Designing an antibody Fv against a Rhizobium response regulator

The target is a Rhizobium response regulator transcription factor, possibly just one domain of it: LTTREREVLQLVASGLLNKQVAAELGLSEITVKLHRASAMRKMCAQTLAHVVRMMEAIERGTLQDHTPV

The starting heavy and light chains, each numbered sequentially, are: VH: QVQLVQSGGGVVQPRRSLRLSCAASGFTFSSYNMHWVRQAPGKGLEWVAVILLFPSYKYYADSVKGRFTVSRDNSKNTLYLQMNSLRAEDTSVYYCARGYRDDSSGLRHTNALDTWGQGTLVTVSS VL: QPVLTQPPSASGSPGQRVTISCSGSSSNTDLDDANWYQQLPGTAPKLLIYSDNKRPSGVPDRFSGSKSGTSASLAISGLQSEDEAVYYCAASGDTPSSLNVFGGGTKLTVL

Modelled complex:
């Protein structure tokens, strides 16, 4: 995935609306939808639910939480 | 059973700091967005902050941005709110809350807050 | 970011149906992901409605939500004395800095 595609998928999988993702990343909603579709194709994912499960599984295997400030 | 237990409140002087803790149990903590919501005495609810299940993503209400930091320790199932440069208007009951995931709809995360802690009072007065 | 406006109070008699409104600040901007919360005196809020019209497990079906454009409504049928509480609507804001926006709350009195 491109950096942008990964950012879009993580935010969408977290439940953010396309408009919220667009505002965060400085993109149009159309561009967010395009990145989402491209990322899903590259991950061979046919549904957002499949993407959510895949992204959560990757995060659980690689996540290292910071000590609170 | 899903539970959030809060600690860390109290009375502090302006411009001082305080850290709130929220201990979670009964669910897979790392799979949920976690939020802070506050309620000034006699007033309504105000959303404060979120840390996503992808924890490099943190977002804050404009009223606290730059002063408050949300964090999570998934190994301890604990959510934190570090509050710096406290002001009188920060006086509130602070709630931690879990972001709702609708498992019956294919694991869709939502902006809804389905489980709330008991609340912790923070009073900022000179 | 949107401002959500609720009436400050509402009332009804036992058995009646009461509707609480929630209006967005802009007529050209729809509300997104409207939620409703019940807060009993001295307690934390409880989720009643999410995603405009869905009920979490354990919430009775006499609570229902609807949304039309810039407005959302909570309806409570078969009103009971334990429904006396403050009710808040919430919706998604336009940016992640306003992921949730709350209305001012409606105090429901059961007569």
């Amino acid at each position: 995935l491109t950096t942008r595609e990964r950012e879009v998928l993580q935010l969408v999988a977290s439940g953010l609306l396309n408009k919220q993702v667009a505002a965060e990343l400085g993109l149009s909603e159309i561009t967010v939808k395009l990145h989402r579709a491209s990322a899903m194709r590259k991950m061979c994912a046919q549904t957002l639910a499949h993407v959510v499960r895949m992204m959560e599984a990757i995060e659980r295997g690689t996540l290292q939480d910071h000590t609170p400030v | 059973q899903v539970q959030l237990v809060q600690s860390g409140g109290g009375v502090v002087q302006p411009r001082r700091s305080l850290r709130l803790s929220c201990a979670a149990s009964g669910f897979t903590f790392s799979s949920y967005n976690m939020h802070w919501v506050r309620q000034a005495p006699g007033k309504g609810l105000e959303w404060v902050a979120v840390i996503l299940l992808f924890p490099s993503y943190k977002y804050y209400a404009d009223s606290v941005k730059g002063r408050f930091t949300v964090s999570r320790d998934n190994s301890k199932n604990t959510l934190y709110l570090q509050m710096n440069s406290l002001r009188a208007e920060d006086t509130s009951v602070y709630y931690c809350a879990r972001g709702y995931r609708d498992d019956s709809s294919g694991l869709r995360h939502t902006n809804a807050l389905d489980t709330w802690g008991q609340g912790t009072l923070v009073t900022v007065s000179s | 970011q949107p401002v959500l406006t609720q009436p400050p109070s509402a009332s009804g008699s036992p058995g009646q149906r009461v509707t609480i409104s929630c209006s967005g600040s802009s007529s050209n901007t729809d509300l997104d992901d409207a939620n409703w919360y019940q807060q009993l005196p001295g307690t934390a809020p409880k989720l009643l409605i999410y995603s405009d019209n869905k009920r979490p497990s354990g919430v009775p079906d006499r609570f229902s939500g609807s949304k039309s454009g810039t407005s959302a409504s909570l309806a409570i049928s078969g009103l009971q004395s334990e429904d006396e509480a403050v009710y808040y609507c919430a919706a998604s804001g336009d940016t992640p800095s306003s992921l949730n926006v709350f209305g001012g709350g409606t105090k429901l009195t059961v007569l």

Every statement about binding here is inferred from predicted structures, and nothing has been measured.

We begin with L to E at heavy position 52 and D to E at light 94. Heavy L52, in CDR-H2, rests against target S14 and L16, while light D94, in CDR-L3, forms a salt bridge with target K19. With this pair, the binder is predicted to bind far worse. No reliable pose emerges. Burying a carboxylate beside a leucine is probably costly, though the longer light-chain acid may contribute.

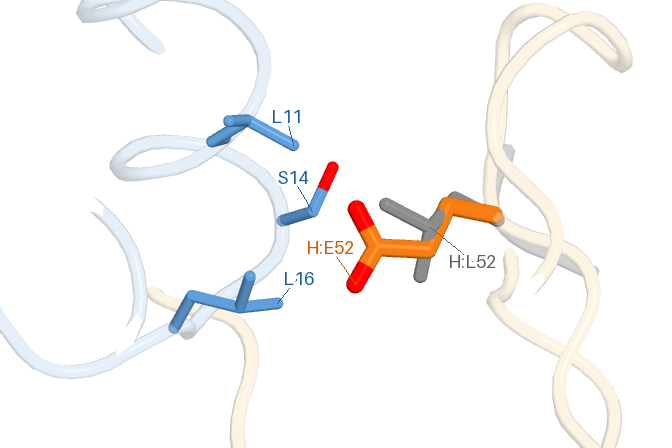
Heavy L to E at 52 is overlaid on the parent pose near target L11, S14 and L16, with the old side chain gray, the new one orange and target residues blue. Here and below, any dashes link polar atoms that lie close in one sampled model; the description keeps to bonds found in a majority of the models.

The next design changes Y to K at heavy 57, Y to N at heavy 59 and P to H at light 96. Both tyrosines touch target L11, and heavy Y57 hydrogen-bonds to target Q10. Light P96 contacts target L16, Q20 and E24. In predicted binding, this is a large step backward from the parent sequence. The model cannot place the binder confidently, perhaps because polar replacements strip the cover from the target's leucines.

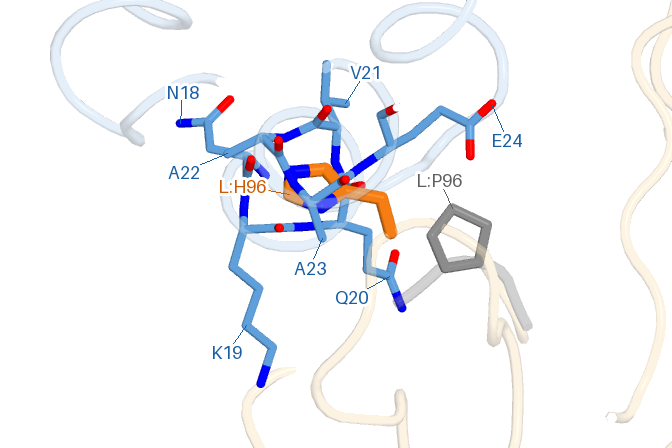
Light P to H at 96 is overlaid on the parent pose beside target N18 through E24.

Now take G to P at heavy 106, in CDR-H3, which grazes target A49, with D to Y at light 94, the partner of target K19. The prediction flags a possible affinity loss. The proline brushes target L48, and the tyrosine lies against target K19 without pairing with its charge. Either the missing salt bridge or a stiffer loop could be responsible.

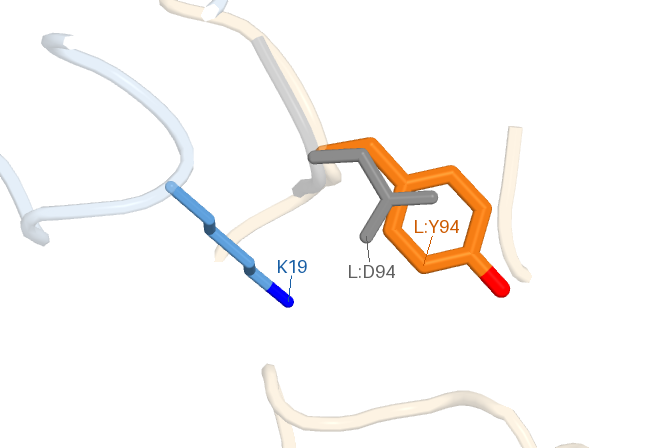
Light D to Y at 94 is shown with target K19.

Another design makes L to T at heavy 52, Y to I at heavy 59 and S to I at light 92. The old residues touch target S14 and L16, L11 and E24, and L17, respectively. The binder ends up with much weaker predicted binding and no dependable pose. The shorter, beta-branched heavy-chain replacements may fail to reach the target's leucines.

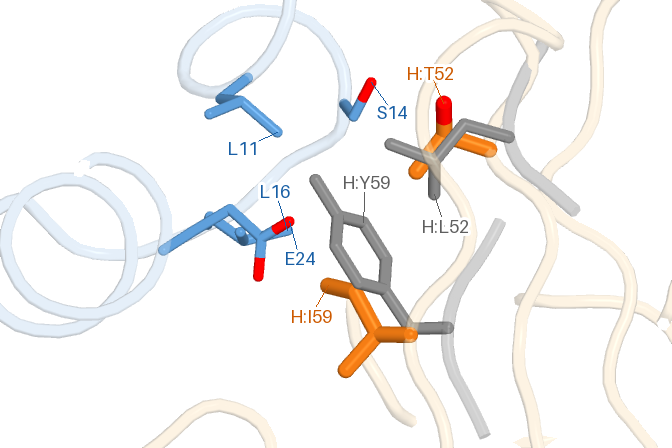
Heavy L to T at 52 and Y to I at 59 appear with target L11, S14, L16 and E24.

Three heavy changes follow: F to S at 54, R to K at 101 and G to T at 106. Heavy F54 lies against target Q10, M55 and E59, heavy R101 pairs with target E56, and heavy G106 skims target A49. For modelled binding, this is a major setback. The pose is uncertain, but losing the large aromatic surface is a plausible cause.

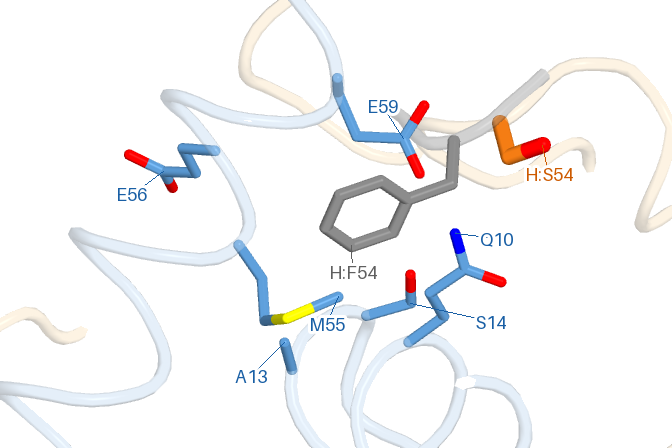
Heavy F to S at 54 is shown among target Q10, A13, S14, M55, E56 and E59.

In the light chain, we change S to T at 92, beside target L17, and G to E at 93, whose backbone hydrogen-bonds to target Q20. The model points to a steep affinity loss and gives no trustworthy pose. This stretch of CDR-L3 may have trouble accommodating both larger residues.

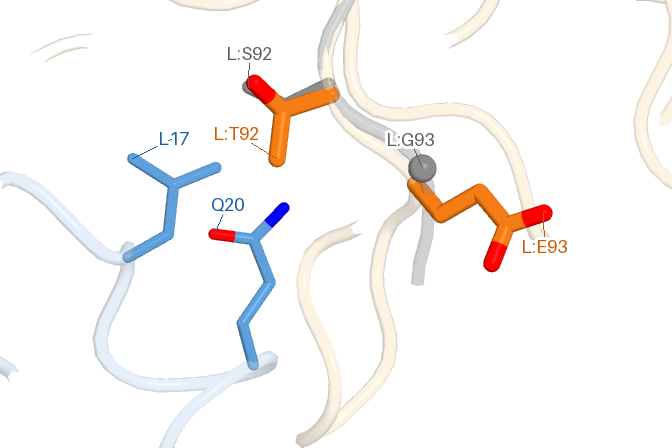
Light S to T at 92 and G to E at 93 are overlaid on the parent pose near target L17 and Q20.

Consider D to H at light 32, in CDR-L1, and P to L at light 96. The aspartate touches target L17 and pairs with K19, while the proline meets target L16, Q20 and E24. This binder is expected to bind worse. The histidine keeps only the target L17 contact, and the leucine trades target L16 for A23. The lost charge pair and the loss of proline's rigidity are both plausible causes.

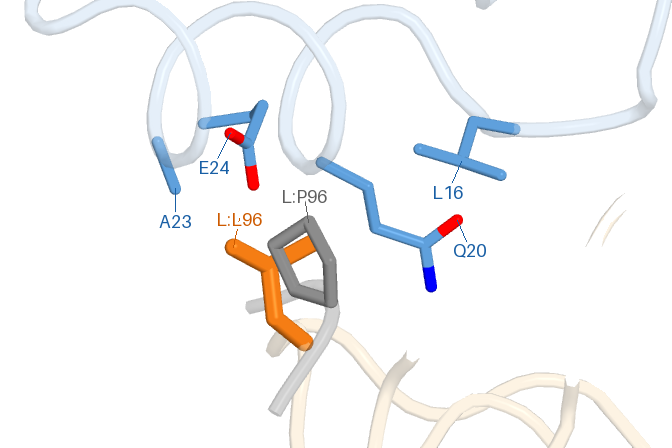
Light P to L at 96 is shown with target L16, Q20, A23 and E24.

Next come Y to R at heavy 59, L to E at heavy 107 and S to I at light 92, replacing contacts with target L11 and E24, R53, and L17, respectively. In computed binding, the design falls behind its parent. The pose shifts, and heavy R59 pairs with target E24 but leaves L11. Heavy E107 finds no stable partner, while light I92 touches target L17 and Q20. A new salt bridge apparently cannot repay the contacts lost.

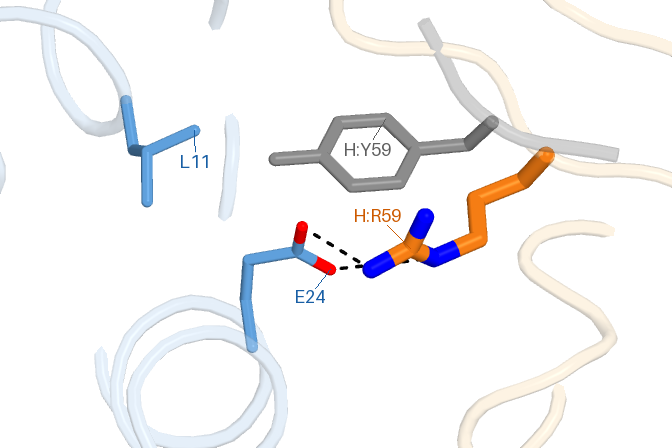
Heavy Y to R at 59 is shown with target L11 and E24.

We now change L to F at heavy 53, which lies against target S14 and E56, and R to K at heavy 101, which pairs with that same E56. The prediction signals a possible affinity gain, so both changes enter the parent sequence. Each keeps its partners, and heavy R108 now meets target L48 and A49, despite nearing the like charge of target R36. The broader ring may fill its site better, though neither change is tested alone.

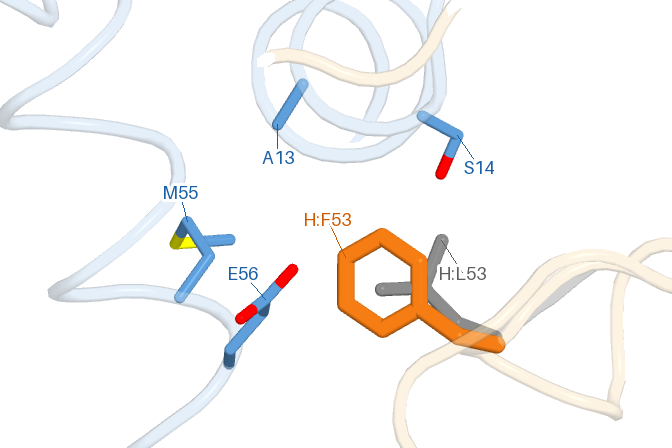
Heavy L to F at 53 is shown with target A13, S14, M55 and E56.

From this parent, we change F back to L at heavy 53, S to D at light 92 and D to G at light 94. These positions touch target S14 and E56, L17, and K19, respectively. Predicted binding ends up far worse, with no convincing pose. Leucine is tolerated in the starting design, so suspicion falls more on moving the light-chain acid from its lysine partner to a site beside a leucine.

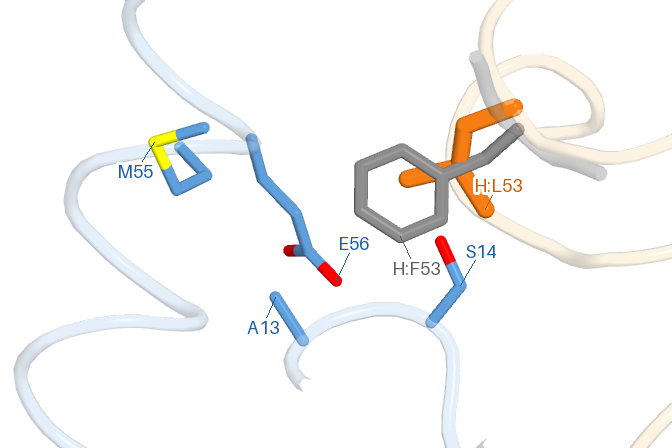
Heavy F to L at 53 is overlaid on the parent pose near target A13, S14, M55 and E56.

Within heavy CDR-H3, we make D to E at 103, L to I at 107 and H to L at 109. The aspartate has no lasting contact, the leucine grazes target V52, and the histidine touches target S14 and hydrogen-bonds to E56. In predicted binding, this improves on the parent sequence, and all three changes carry forward. Heavy I107 settles against target L48 and A49, while heavy E103 and L109 make no persistent contact. Heavy R108 now touches target S14 and replaces heavy K101 in pairing with target E56, which also gains a hydrogen bond from heavy S31. The benefit probably comes from the loop rearranging as a whole.

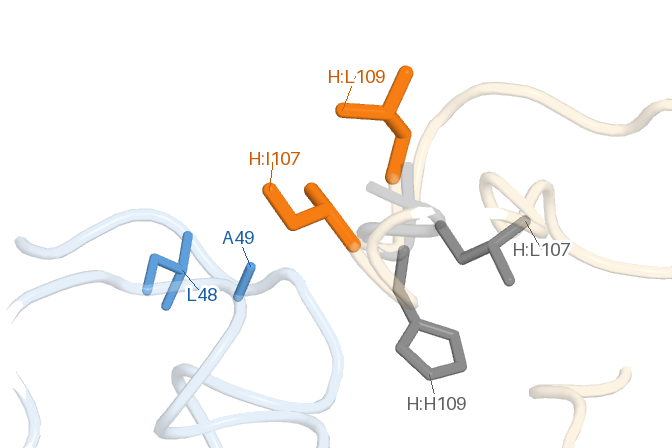
Heavy H to L at 109 and L to I at 107 appear with target L48 and A49, with the old binder overlaid on the new pose.

The following design has S to A at heavy 30, F to L at heavy 54 and G to S at light 93. The serine, in CDR-H1, brushes target R60, the phenylalanine covers target Q10, M55 and E59, and the glycine backbone bonds to target Q20. The model suggests an affinity loss. The target R60 and Q20 contacts survive, but heavy L54 misses target M55, making the smaller side chain a likely culprit.

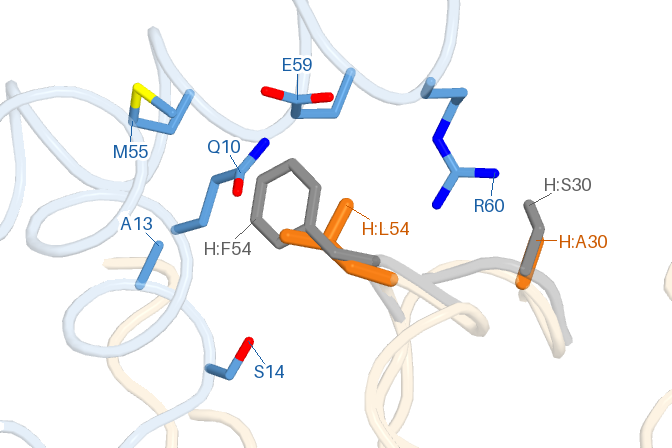
Heavy F to L at 54 and S to A at 30 appear with target Q10, A13, S14, M55, E59 and R60.

Now we change R to F at heavy 108 and D to N at light 94, which form salt bridges with target E56 and K19, respectively. The binder is computed to bind much worse. The phenylalanine touches target S14 and V52, and the asparagine hydrogen-bonds to target K19. Although heavy K101 pairs with target E56 again, neutral substitutes seem unable to replace the original charges.

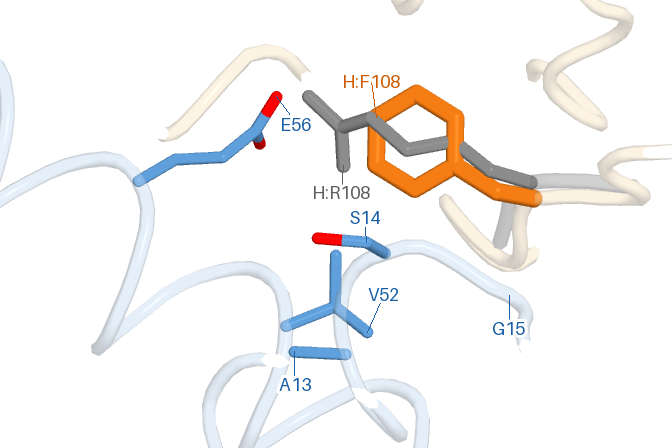
Heavy R to F at 108 is shown with target A13, S14, G15, V52 and E56.

Take F to L at heavy 54, over target Q10, M55 and E59, together with P to L at light 96, against target Q20 and E24. In expected binding, this is a long way behind the parent. Light L96 adds target A23, but target M55 is lost again, and both CDR-H2 tyrosines give up some packing. Ring shape may help seat the neighbouring residues.

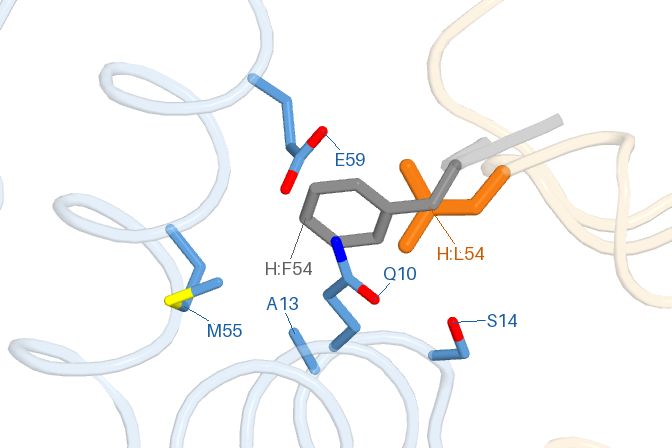
Heavy F to L at 54 is shown with target Q10, A13, S14, M55 and E59.

We then make Y to F at heavy 57, D to S at light 32 and S to F at light 92. The tyrosine touches target L11 and hydrogen-bonds to Q10, the aspartate meets target L17 and K19, and the serine skims target L17 and Q20. A drop in affinity is predicted. Heavy F57 keeps its packing but has no hydroxyl to bond with, and light S32 disengages. Light F92 rests on target L17, apparently too little to offset the lost polar interactions.

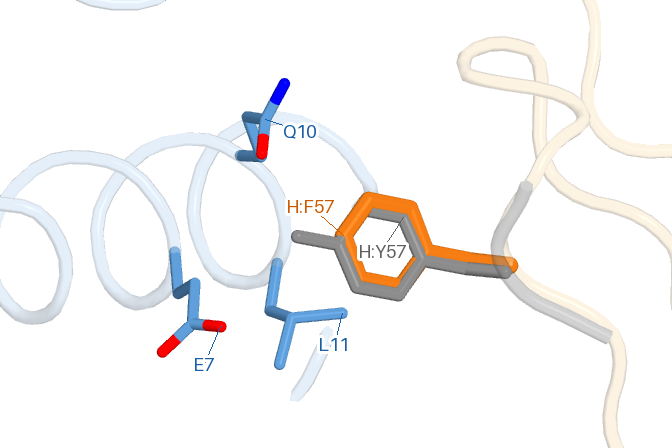
Heavy Y to F at 57 is shown with target E7, Q10 and L11.

Another design combines F to I at heavy 54, S to G at heavy 105 and D to R at light 94. The ring covers target Q10, M55 and E59, the serine grazes target A49, V52 and R53, and the acid pairs with target K19. Modelled binding ends up far weaker. The isoleucine misses target M55 and the glycine loses contact. The arginine only brushes target K19, Q20 and A23, and the lysine probably repels it.

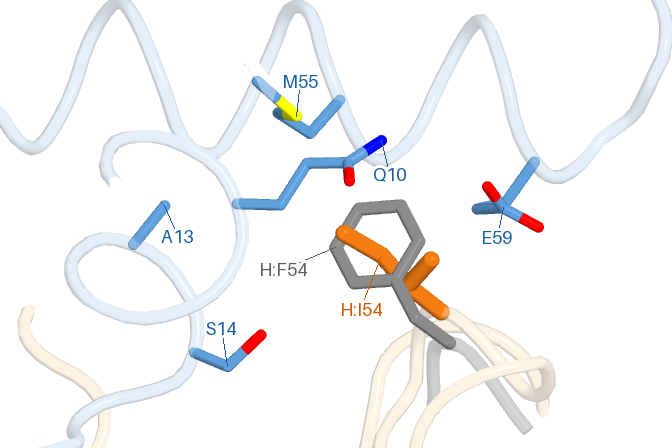
Heavy F to I at 54 is shown with target Q10, A13, S14, M55 and E59.

In the heavy chain, we change L to Y at 52, S to V at 105 and T to V at 110. The leucine touches target S14 and L16, the serine skims target A49, V52 and R53, and the threonine lies on target loop residues G15 and L16. For predicted binding, this is a severe step back. No pose is reliable, so crowding by the tyrosine is only a guess.

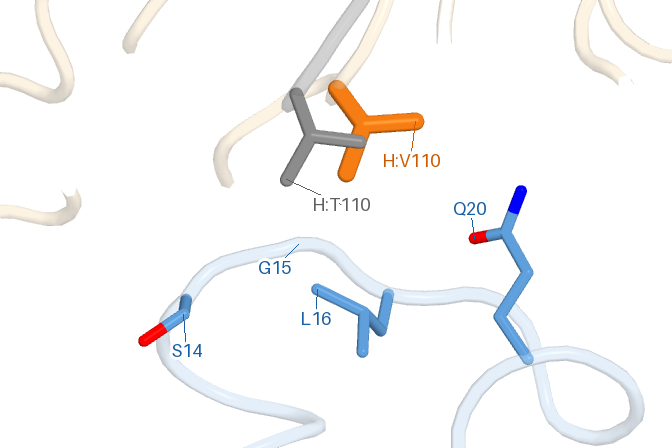
Heavy T to V at 110 is shown with target S14, G15, L16 and Q20.

Consider also S to Y at heavy 30, near target R60, and I to L at heavy 107, against target L48 and A49. The prediction indicates a large affinity loss. The tyrosine packs against target R60, but the leucine loses contact, and heavy S31 and R108 both release target E56. Isoleucine's branching may hold CDR-H3 in place, or the tyrosine may disturb its neighbour.

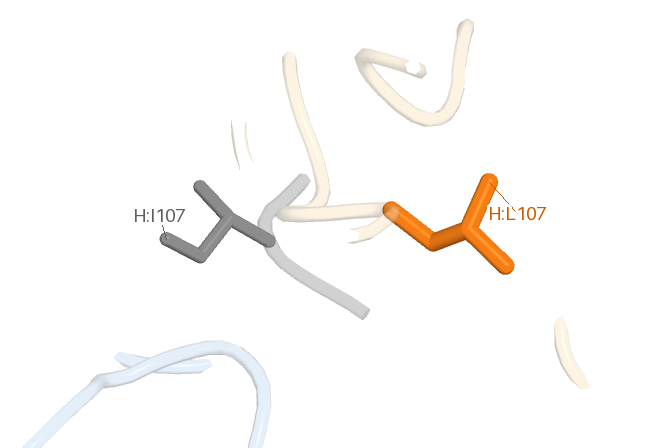
Heavy I to L at 107 is shown with the old binder overlaid on the new pose and no target residue close enough to draw.

The best design overall, with a confidently modelled interface and far better predicted binding than the start, carries heavy F53, K101, E103, I107 and L109 and an unchanged light chain: VH: QVQLVQSGGGVVQPRRSLRLSCAASGFTFSSYNMHWVRQAPGKGLEWVAVILFFPSYKYYADSVKGRFTVSRDNSKNTLYLQMNSLRAEDTSVYYCARGYKDESSGIRLTNALDTWGQGTLVTVSS VL: QPVLTQPPSASGSPGQRVTISCSGSSSNTDLDDANWYQQLPGTAPKLLIYSDNKRPSGVPDRFSGSKSGTSASLAISGLQSEDEAVYYCAASGDTPSSLNVFGGGTKLTVL

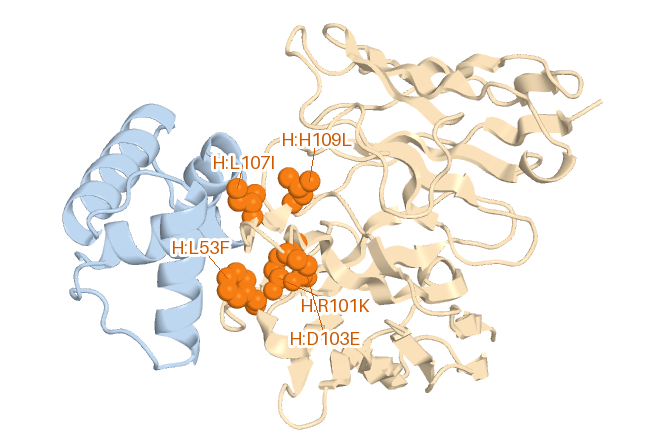
The final complex has the target pale blue, the binder pale orange and the changed side chains as orange spheres.

Because changes come in groups, lessons about single positions remain inferences. The predictions favor an aromatic CDR-H2 against the target's helices: heavy F53 at target A13, S14 and E56, heavy F54 reaching target M55, and heavy Y57 and Y59 covering target L11 while hydrogen-bonding to target Q10 and E24. They also favor a medium-sized leucine at heavy 52 against target L16, and isoleucine at heavy 107 against target L48 and A49.

Around this packing, they favor matched charges, with light D32 and D94 at target K19 and heavy R108, supported by S31, at target E56. Light G93 and P96 appear to suit the surface around target Q20. The changes to avoid are those that shrink the aromatic rings, put acids beside the target's leucines, or neutralize or reverse the paired charges.